The starting design was a nanobody modelled against a bacterial VOC domain-containing protein, with all three CDRs resting on a surface made largely of loops.

Target sequence: MKVIGIDHVQLAMPHGGEYEAREFFVDVLGMEEIRKPAHLAINGGCWFTSGNAHIHCGVEHDFMPAQRAHPALLVDDLPSLVTKLEENGYPFTPGKPLDGYRRGDVSDPFGNRIELMQKV

Starting nanobody: QVQLVESGGGLVQAGGSLRLSCAASGYIDKYRAMGWFRQAPGKEREGVAAMNWRGSFTLYADSVKGRFTISRDKGKNTVYLQMDSLKPEDTATYYCAAMPSLNFGDPHNQWGQGTQVTVSS

Computed backbone of the complex, before any changes:
């Protein structure tokens, strides 16, 4: 028996952060918001998908961004996304080389670290 | 380039209050948050308080929660730090910061020149 994949990654955000999450994940990263099941929607937050990537933004009271933990998202055209990120005020920090990838980091609006990678 | 001008520092006795102001101008549209940092002699600069530009979220260092309040004046691109119940350990140079996000550790944070706050016992 073995792990066969990742279903989703949960990120934390402050109460009422749904607008900023949508601006970043939908408008800038190009993901699509999907509806939460009704019994979970009462807790706030929002869910985003693109291909096999699923990000759940959940409300955390006393929120602070994680210092180390982060997802790494695969993207189809990192140079073009980096340009869009920079134009929208999301500075990109290039990562150290990793054979077979272009990569680096961006912070979401709440300060969570998001790694972006393109297989080359 | 963003320009940040701090004011309101000074000498105050323990238990007293000060209000710091920071006027932001220039290339401010690139930044989604504003914050305050401080640096005491011999210590690393640390984040104190931050808020997003919309004003819907704030973060505070544990050491200042309940005593300091960050706020903004929407019409003037100005952020304030109200410091109440001041203690000698609050003595530091206080820096206003333009921040891409609510992350005090972001290497893209930009700081002003700073204003000195001294709290005497």
């Amino acid at each position: 028996m073995k792990v066969i994949g990742i279903d989703h990654v949960q990120l934390a955000m402050p109460h009422g952060g749904e607008y900023e999450a949508r601006e970043f994940f939908v408008d800038v990263l190009g993901m699509e918001e999907i509806r939460k099941p009704a019994h979970l929607a009462i807790n706030g937050g929002c869910w985003f998908t693109s291909g096999n990537a699923h990000i759940h933004c959940g409300v955390e009271h006393d929120f602070m961004p994680a210092q180390r933990a982060h997802p790494a998202l695969l993207v189809d055209d990192l140079p073009s996304l980096v340009t869009k990120l920079e134009e929208n005020g999301y500075p990109f920090t290039p990562g150290k080389p990793l054979d077979g990838y272009r990569r680096g980091d961006v912070s979401d609006p709440f300060g969570n670290r998001i790694e972006l990678m393109q297989k080359v | 380039q963003v320009q940040l001008v701090e004011s309101g520092g000074g000498l105050v006795q323990a238990g007293g209050s000060l209000r710091l102001s920071c006027a932001a101008s220039g290339y401010i549209d690139k930044y989604r948050a504003m914050g305050w940092f401080r640096q005491a002699p011999g210590k690393e600069r640390e984040g104190v308080a931050a808020m997003n530009w919309r004003g819907s979220f704030t973060l505070y260092a544990d050491s200042v929660k309940g005593r300091f309040t960050i706020s903004r004046d929407k019409g003037k691109n100005t952020v304030y730090l109200q410091m109440d119940s001041l203690k000698p350990e609050d003595t530091a140079t206080y820096y206003c910061a333009a921040m891409p996000s609510l992350n005090f550790g972001d290497p893209h944070n930009q700081w002003g020149q700073g204003t000195q706050v001294t709290v005497s016992s």

In CDR1, R32 formed a salt bridge with target E23 and hydrogen bonds to target Y90 and the backbone of N88 and G89. In CDR2, R54 paired with target E20 and hydrogen-bonded to Y19, F57 lay across target P14, G16, G17, E20 and F110, and L59 met target F63 and M64. In CDR3, P100 and H108 leaned on target P91, while S101, L102 and N103 ran along target P109, F110 and G111. Numbering is sequential along each chain, not by an antibody scheme. All structures and binding effects here were computed, not measured.

Trial 1 combined R54K and P100F, and computed binding went up. K54 only grazed target Y19 and E20, giving up the arginine's hydrogen bond and salt bridge, and binder R32 lost its pairing with target E23. F100 kept the contact with target P91 and extended it to G89. The broader ring plausibly outweighed the polar losses, although neither substitution was tested alone. Both were carried forward into the incumbent, the best design so far.

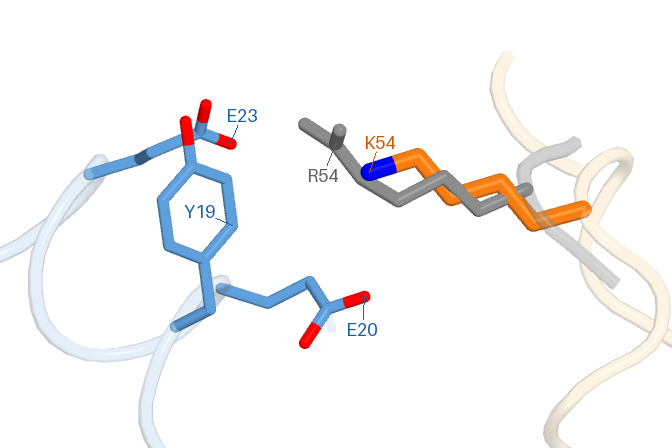
R54K beside target Y19, E20 and E23, with the old side chain gray, the new one orange and target residues blue. The close-ups each come from a single predicted structure, whose polar contacts are dashed; the text counts only contacts that most of the models share.

Trial 2, L59V, left predicted affinity about level. The shorter valine still reached target F63 and M64 but no longer P65. Binder N103 picked up that proline and moved its hydrogen bond from target S107 to the G111 backbone, while binder S101 let go of target P109. Gains and losses may have cancelled, and leucine stayed.

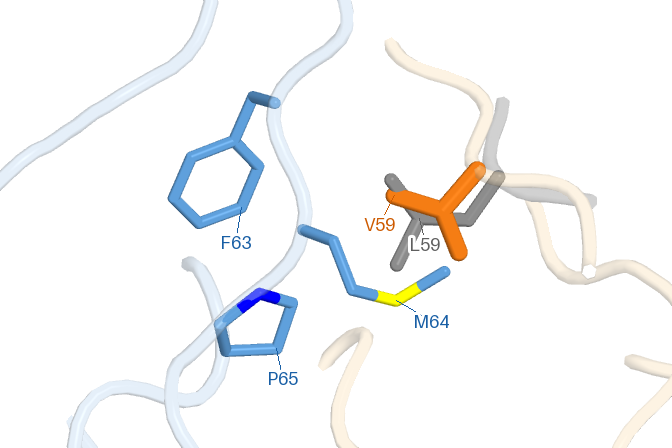
L59V with target F63, M64 and P65.

In trial 3, R32S with S101Q came out far behind in the prediction. R32 had bonded to the backbone of target N88 and G89 and lain against Y90, and S101 had rested on target P109. The variant could not be placed reliably, so its contacts were unknown. Serine may have been too short to replace arginine, or glutamine too long for its site.

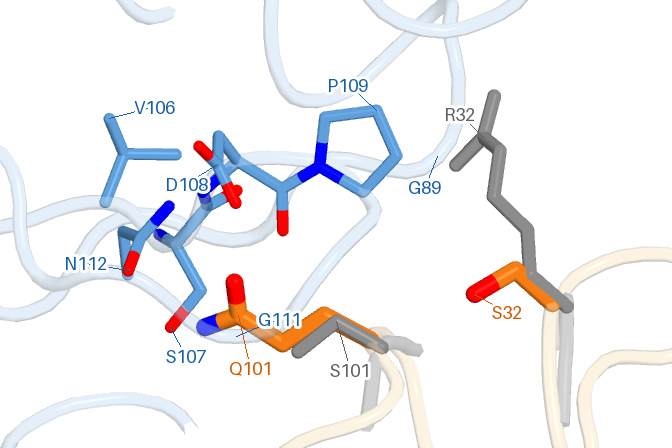
R32S and S101Q laid onto the incumbent's pose, near target G89, S107, P109 and G111.

Trial 4 tested H108F, and predicted affinity fell. In the incumbent, histidine touched target P91 and T93, whereas phenylalanine kept only P91. Binder N103 also exchanged target S107 for P65 and the G111 backbone. A polar ring probably suited the neighbouring threonine better than a plain hydrocarbon did.

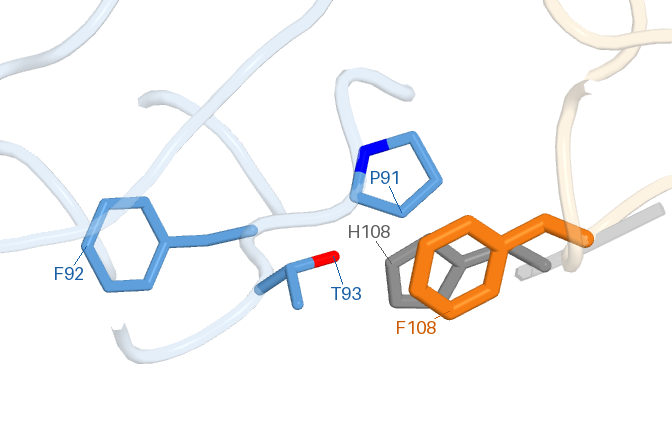
H108F with target P91, F92 and T93.

With L102W in trial 5, computed binding went down sharply. Leucine had only brushed target P65, P109, F110 and G111, yet its replacement left no dependable model of the complex. Light contact need not mean spare room, and the much larger indole may not have fitted between these target loops.

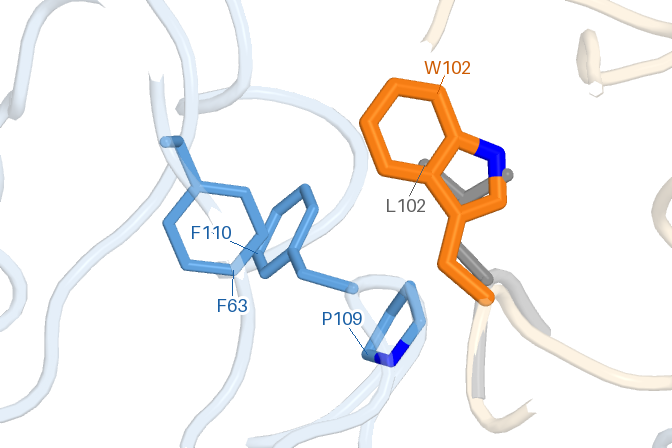
L102W with target F63, P109 and F110.

Trial 6 brought together N52V, K54A and N103Y, and came out behind in the prediction. V52 settled against target E20, which asparagine had only skimmed, and A54 lost the lysine's faint contacts. Y103 traded target S107 and G111 for contact with P65 and a hydrogen bond to Q67. The nanobody shifted, bringing its own D62 near target D62 and breaking the bond from binder R32 to target G89. Repulsion between the aspartates could have contributed, but no single substitution could be blamed.

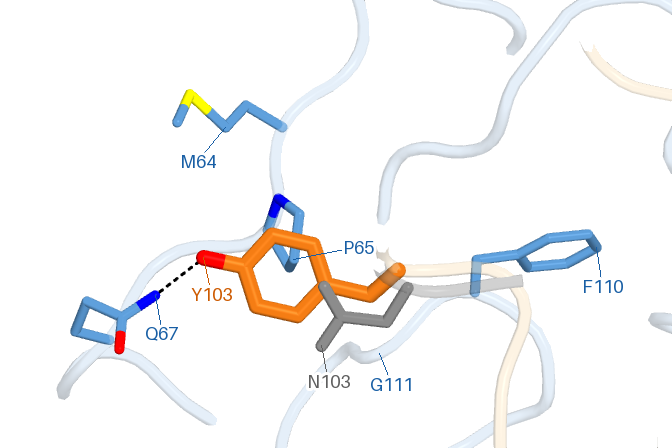
N103Y near target P65, Q67 and G111, with the old binder laid onto the new pose.

Trial 7 paired S101A with N103R, and predicted affinity fell steeply. Alanine hardly reached target P109, where serine had sat. R103 preserved the hydrogen bond to target S107 and the contact with G111, and added P65, while binder L59 came away from target F63. These modest changes did not explain so large a drop.

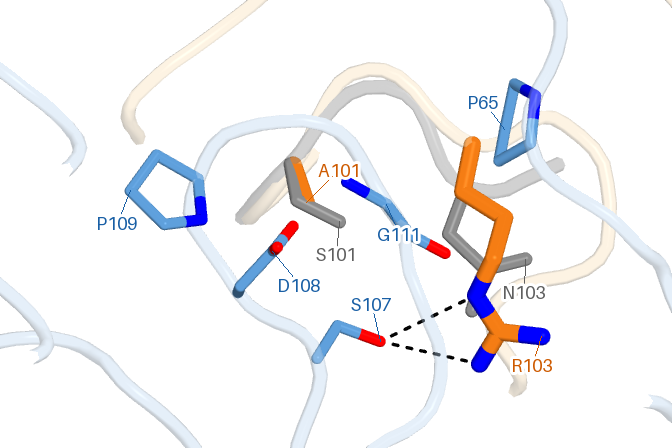
N103R and S101A with target P65, S107, P109 and G111.

In trial 8, D106N sent computed binding down. Asparagine made a hydrogen bond to target S107, which aspartate had scarcely reached, and binder N103 and H108 gained bonds to target G111 and T93. However, binder R32 lost its bond to target G89, and binder L59 and S101 parted from target F63 and P109. The new hydrogen bonds apparently did not repay the loosening elsewhere.

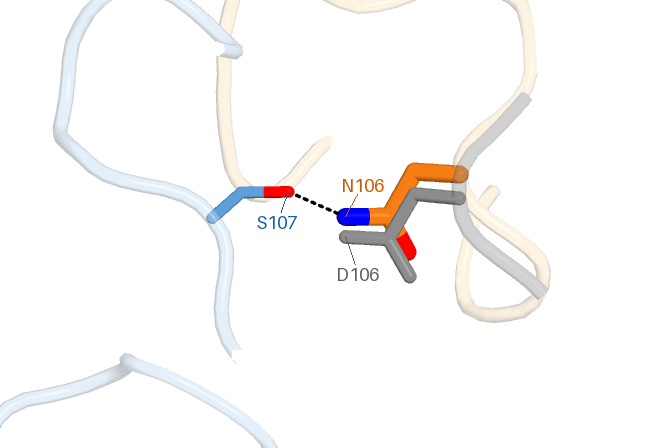
D106N beside target S107.

Trial 9, F100Y, came out about even in the prediction. Either ring covered target G89 and P91, and the added hydroxyl found no partner, suggesting that the ring itself was what counted. The incumbent kept phenylalanine.

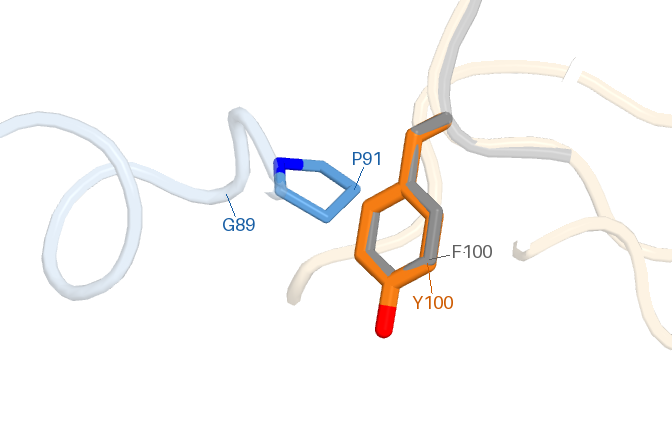
F100Y with target G89 and P91.

Trial 10 tested S101N, and predicted affinity rose. Asparagine held the serine's contact with target P109 and also reached G111. Nearby, binder N103 released target S107, met P65, and hydrogen-bonded to Q67 and the G111 backbone. A slightly longer, neutral side chain seemed to seat this part of CDR3 more snugly. Much the same rearrangement of N103 had brought no gain in trials 2 and 4, so it was unlikely to be the whole reason. S101N joined the incumbent.

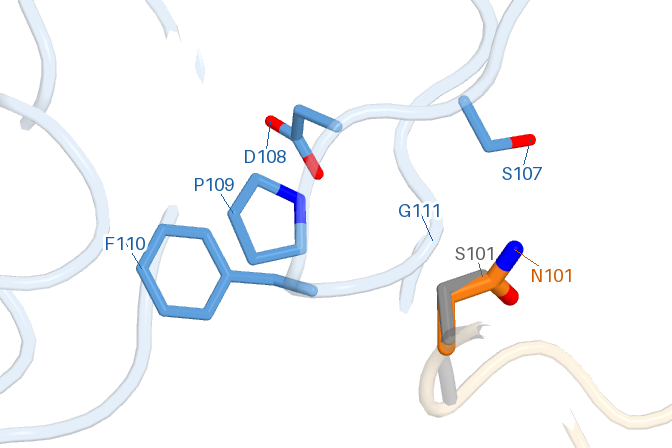
S101N along the target stretch from S107 to G111.

Trial 11 introduced R32K, K54R and T58S, and came out ahead in the prediction. K32 kept the backbone hydrogen bond to target N88 and lay against G89 and Y90, without the arginine's bonds to them. Where K54 had by now lost any lasting contact, the restored R54 rested on target Y19 and formed a salt bridge with E20. Position 58 stayed out of the interface as either residue.

Around these sites, binder N52 and S56 gained hydrogen bonds to target E20 and binder K30 reached target E87, while binder F57 and N103 lost target G16 and Q67, respectively. Surrounding the E20 carboxylate with a positive charge and hydrogen-bond donors was a plausible source of the gain, though the substitutions were not separated. All three entered the incumbent.

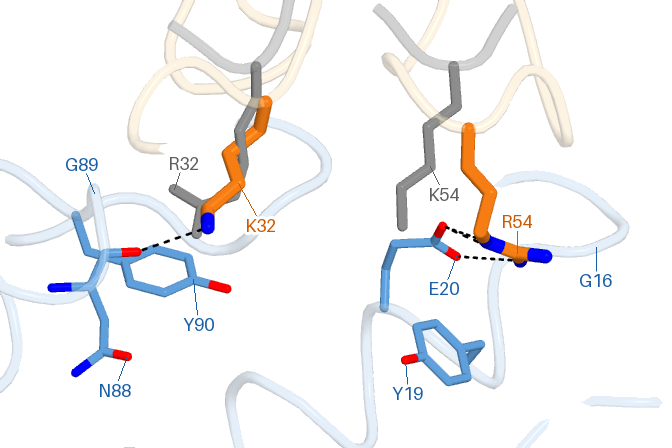
R32K and K54R with target Y19, E20, N88, G89 and Y90.

In trial 12, D106E left computed binding essentially unchanged. Glutamate remained at the fringe, as aspartate had, skimming target S107 and now P91. Binder F57 regained target G16, while the losses included the bond from binder S56 to target E20 and a salt bridge from framework K65 to target D62. The contacts did not show why these losses cost so little. Aspartate was retained.

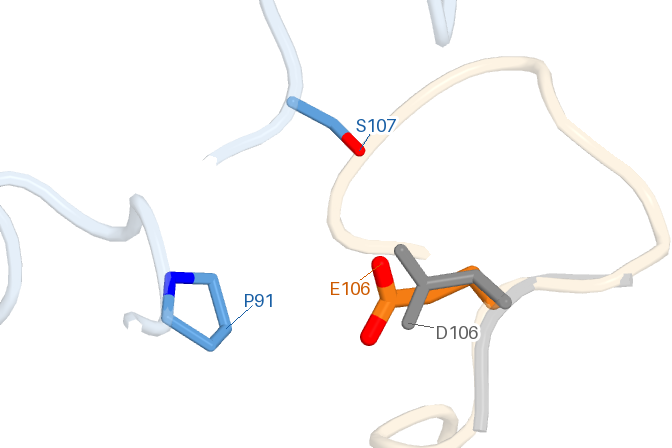
D106E with target P91 and S107.

Trial 13 combined R54H and N101D, and predicted affinity fell a long way. Histidine, shorter than arginine and mostly neutral, lost the salt bridge and only brushed target Y19 and E20. Binder S56 lost its bond to that glutamate too. D101 kept target P109 and G111 and added a hydrogen bond to S107, but placed a negative charge in the vicinity of target D108. Either the weaker hold on E20 or the cost of burying an acid could have been responsible.

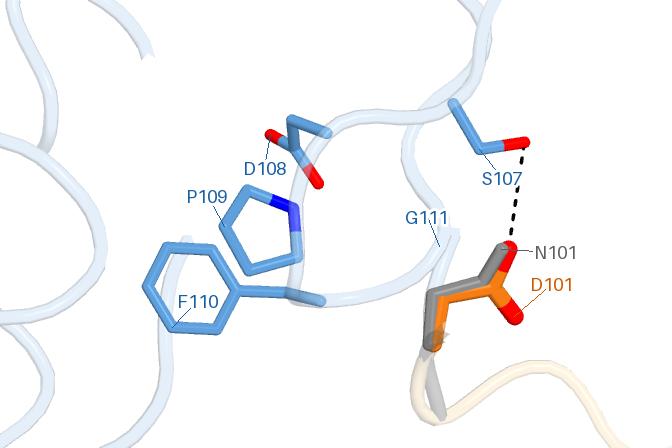
N101D with target S107, D108, P109 and G111.

With K30Y, F100M and N101H, trial 14 came out far behind in the prediction. K30 had touched target E87 and G89, F100 had covered target G89 and P91, and N101 had met target P109 and G111. No trustworthy arrangement emerged for the variant. Losing the flat ring at 100 or crowding position 101 were possible causes, but a cost from K30Y could not be excluded.

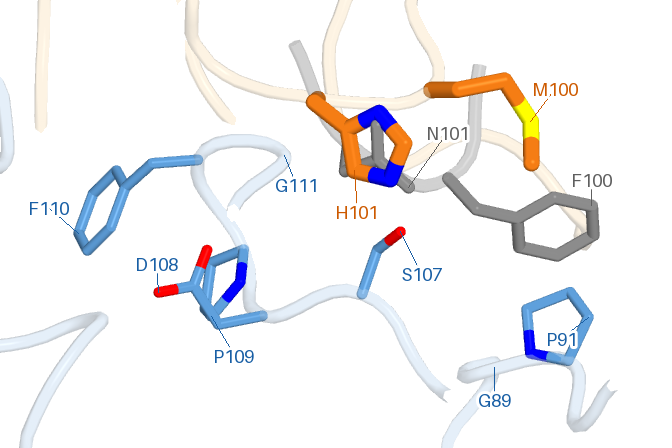
N101H and F100M with target G89, P91, P109 and G111.

Trial 15 made the substitutions F100A and F104V, and computed binding went down heavily. A100 reached target P91 but not G89, and V104 lost the phenylalanine's contact with target M64. Binder K30 also left target E87 and G89, and binder N103 lost its bond to the target G111 backbone. Removing both rings probably stripped away nonpolar surface that helped hold CDR3 in place, with the share of each unknown.

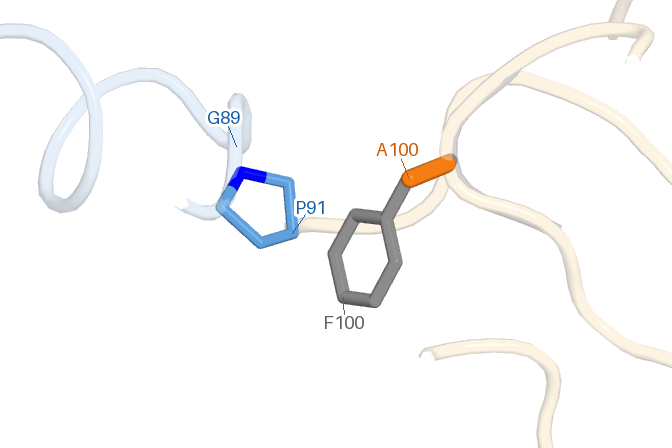
F100A with target G89 and P91.

Under L59F in trial 16, predicted affinity fell. Phenylalanine touched target F63 but lost M64, while binder S56 and N103 came away from target E20 and G111. Binder F57 did regain target G16. Since the smaller valine had been tolerated in an earlier incumbent, the trouble was likely the ring's bulk or shape.

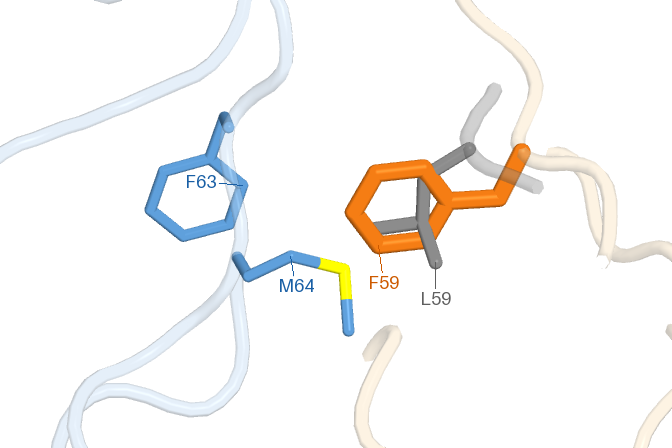
L59F with target F63 and M64.

Trial 17 combined F57L, L102F and D106Q, and came out far behind in the prediction. L57 touched only target G16 and G17, giving up P14, E20 and F110. F102 preserved the leucine's main-chain hydrogen bond with target P109 but also lost F110, and Q106 lacked even the aspartate's faint contact with target S107. Binder K32, S56 and L59 lost contacts as well. Uncovering target F110 from both CDR2 and CDR3 was a reasonable explanation, though no substitution was isolated.

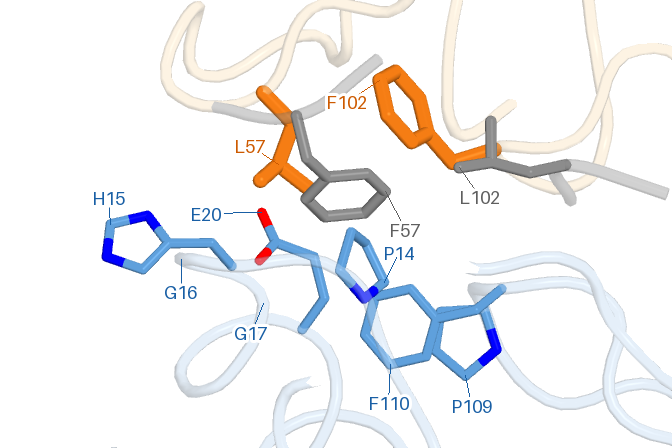
F57L and L102F with target P14, G16, G17, E20, P109 and F110.

The best design overall was the incumbent from trial 11. It came out far ahead of the start in the prediction, and its interface was modelled with confidence. It carried R32K, T58S, P100F and S101N, with position 54 back at its original arginine.

Final nanobody: QVQLVESGGGLVQAGGSLRLSCAASGYIDKYKAMGWFRQAPGKEREGVAAMNWRGSFSLYADSVKGRFTISRDKGKNTVYLQMDSLKPEDTATYYCAAMFNLNFGDPHNQWGQGTQVTVSS

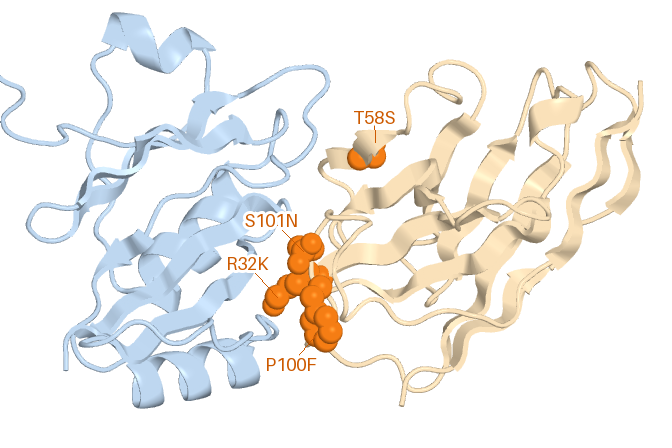
The whole final complex, with the target pale blue, the binder pale orange and side chains that differ from the start as orange spheres.

Against this target, the predictions favored a CDR2 that surrounded the helix residue E20 with polar partners: arginine at binder position 54, supported by N52 and S56. Beside them, the best design kept an aromatic ring at 57 over target P14 and F110, and a modest aliphatic side chain at 59 against target F63 and M64. On the target stretch from E87 to P91, the predictions favored a long basic residue at binder position 32 that could reach the backbone, phenylalanine or tyrosine at 100, and histidine over phenylalanine at 108, with K30 alongside. Along target P109 to G111, they favored compact, neutral binder residues, namely asparagine at 101, leucine at 102 and asparagine at 103, followed by F104 against target M64. Binder position 106 did better with an acid than with an amide, despite making little contact.

The predictions argued against large rings at binder positions 59 and 102. With less certainty, because the substitutions came in combinations, they also argued against shrinking 32, 57, 100 or 104, enlarging 103, or placing a charge or anything bigger than asparagine at 101. An added hydrogen bond was no guarantee of better computed binding when contacts elsewhere loosened.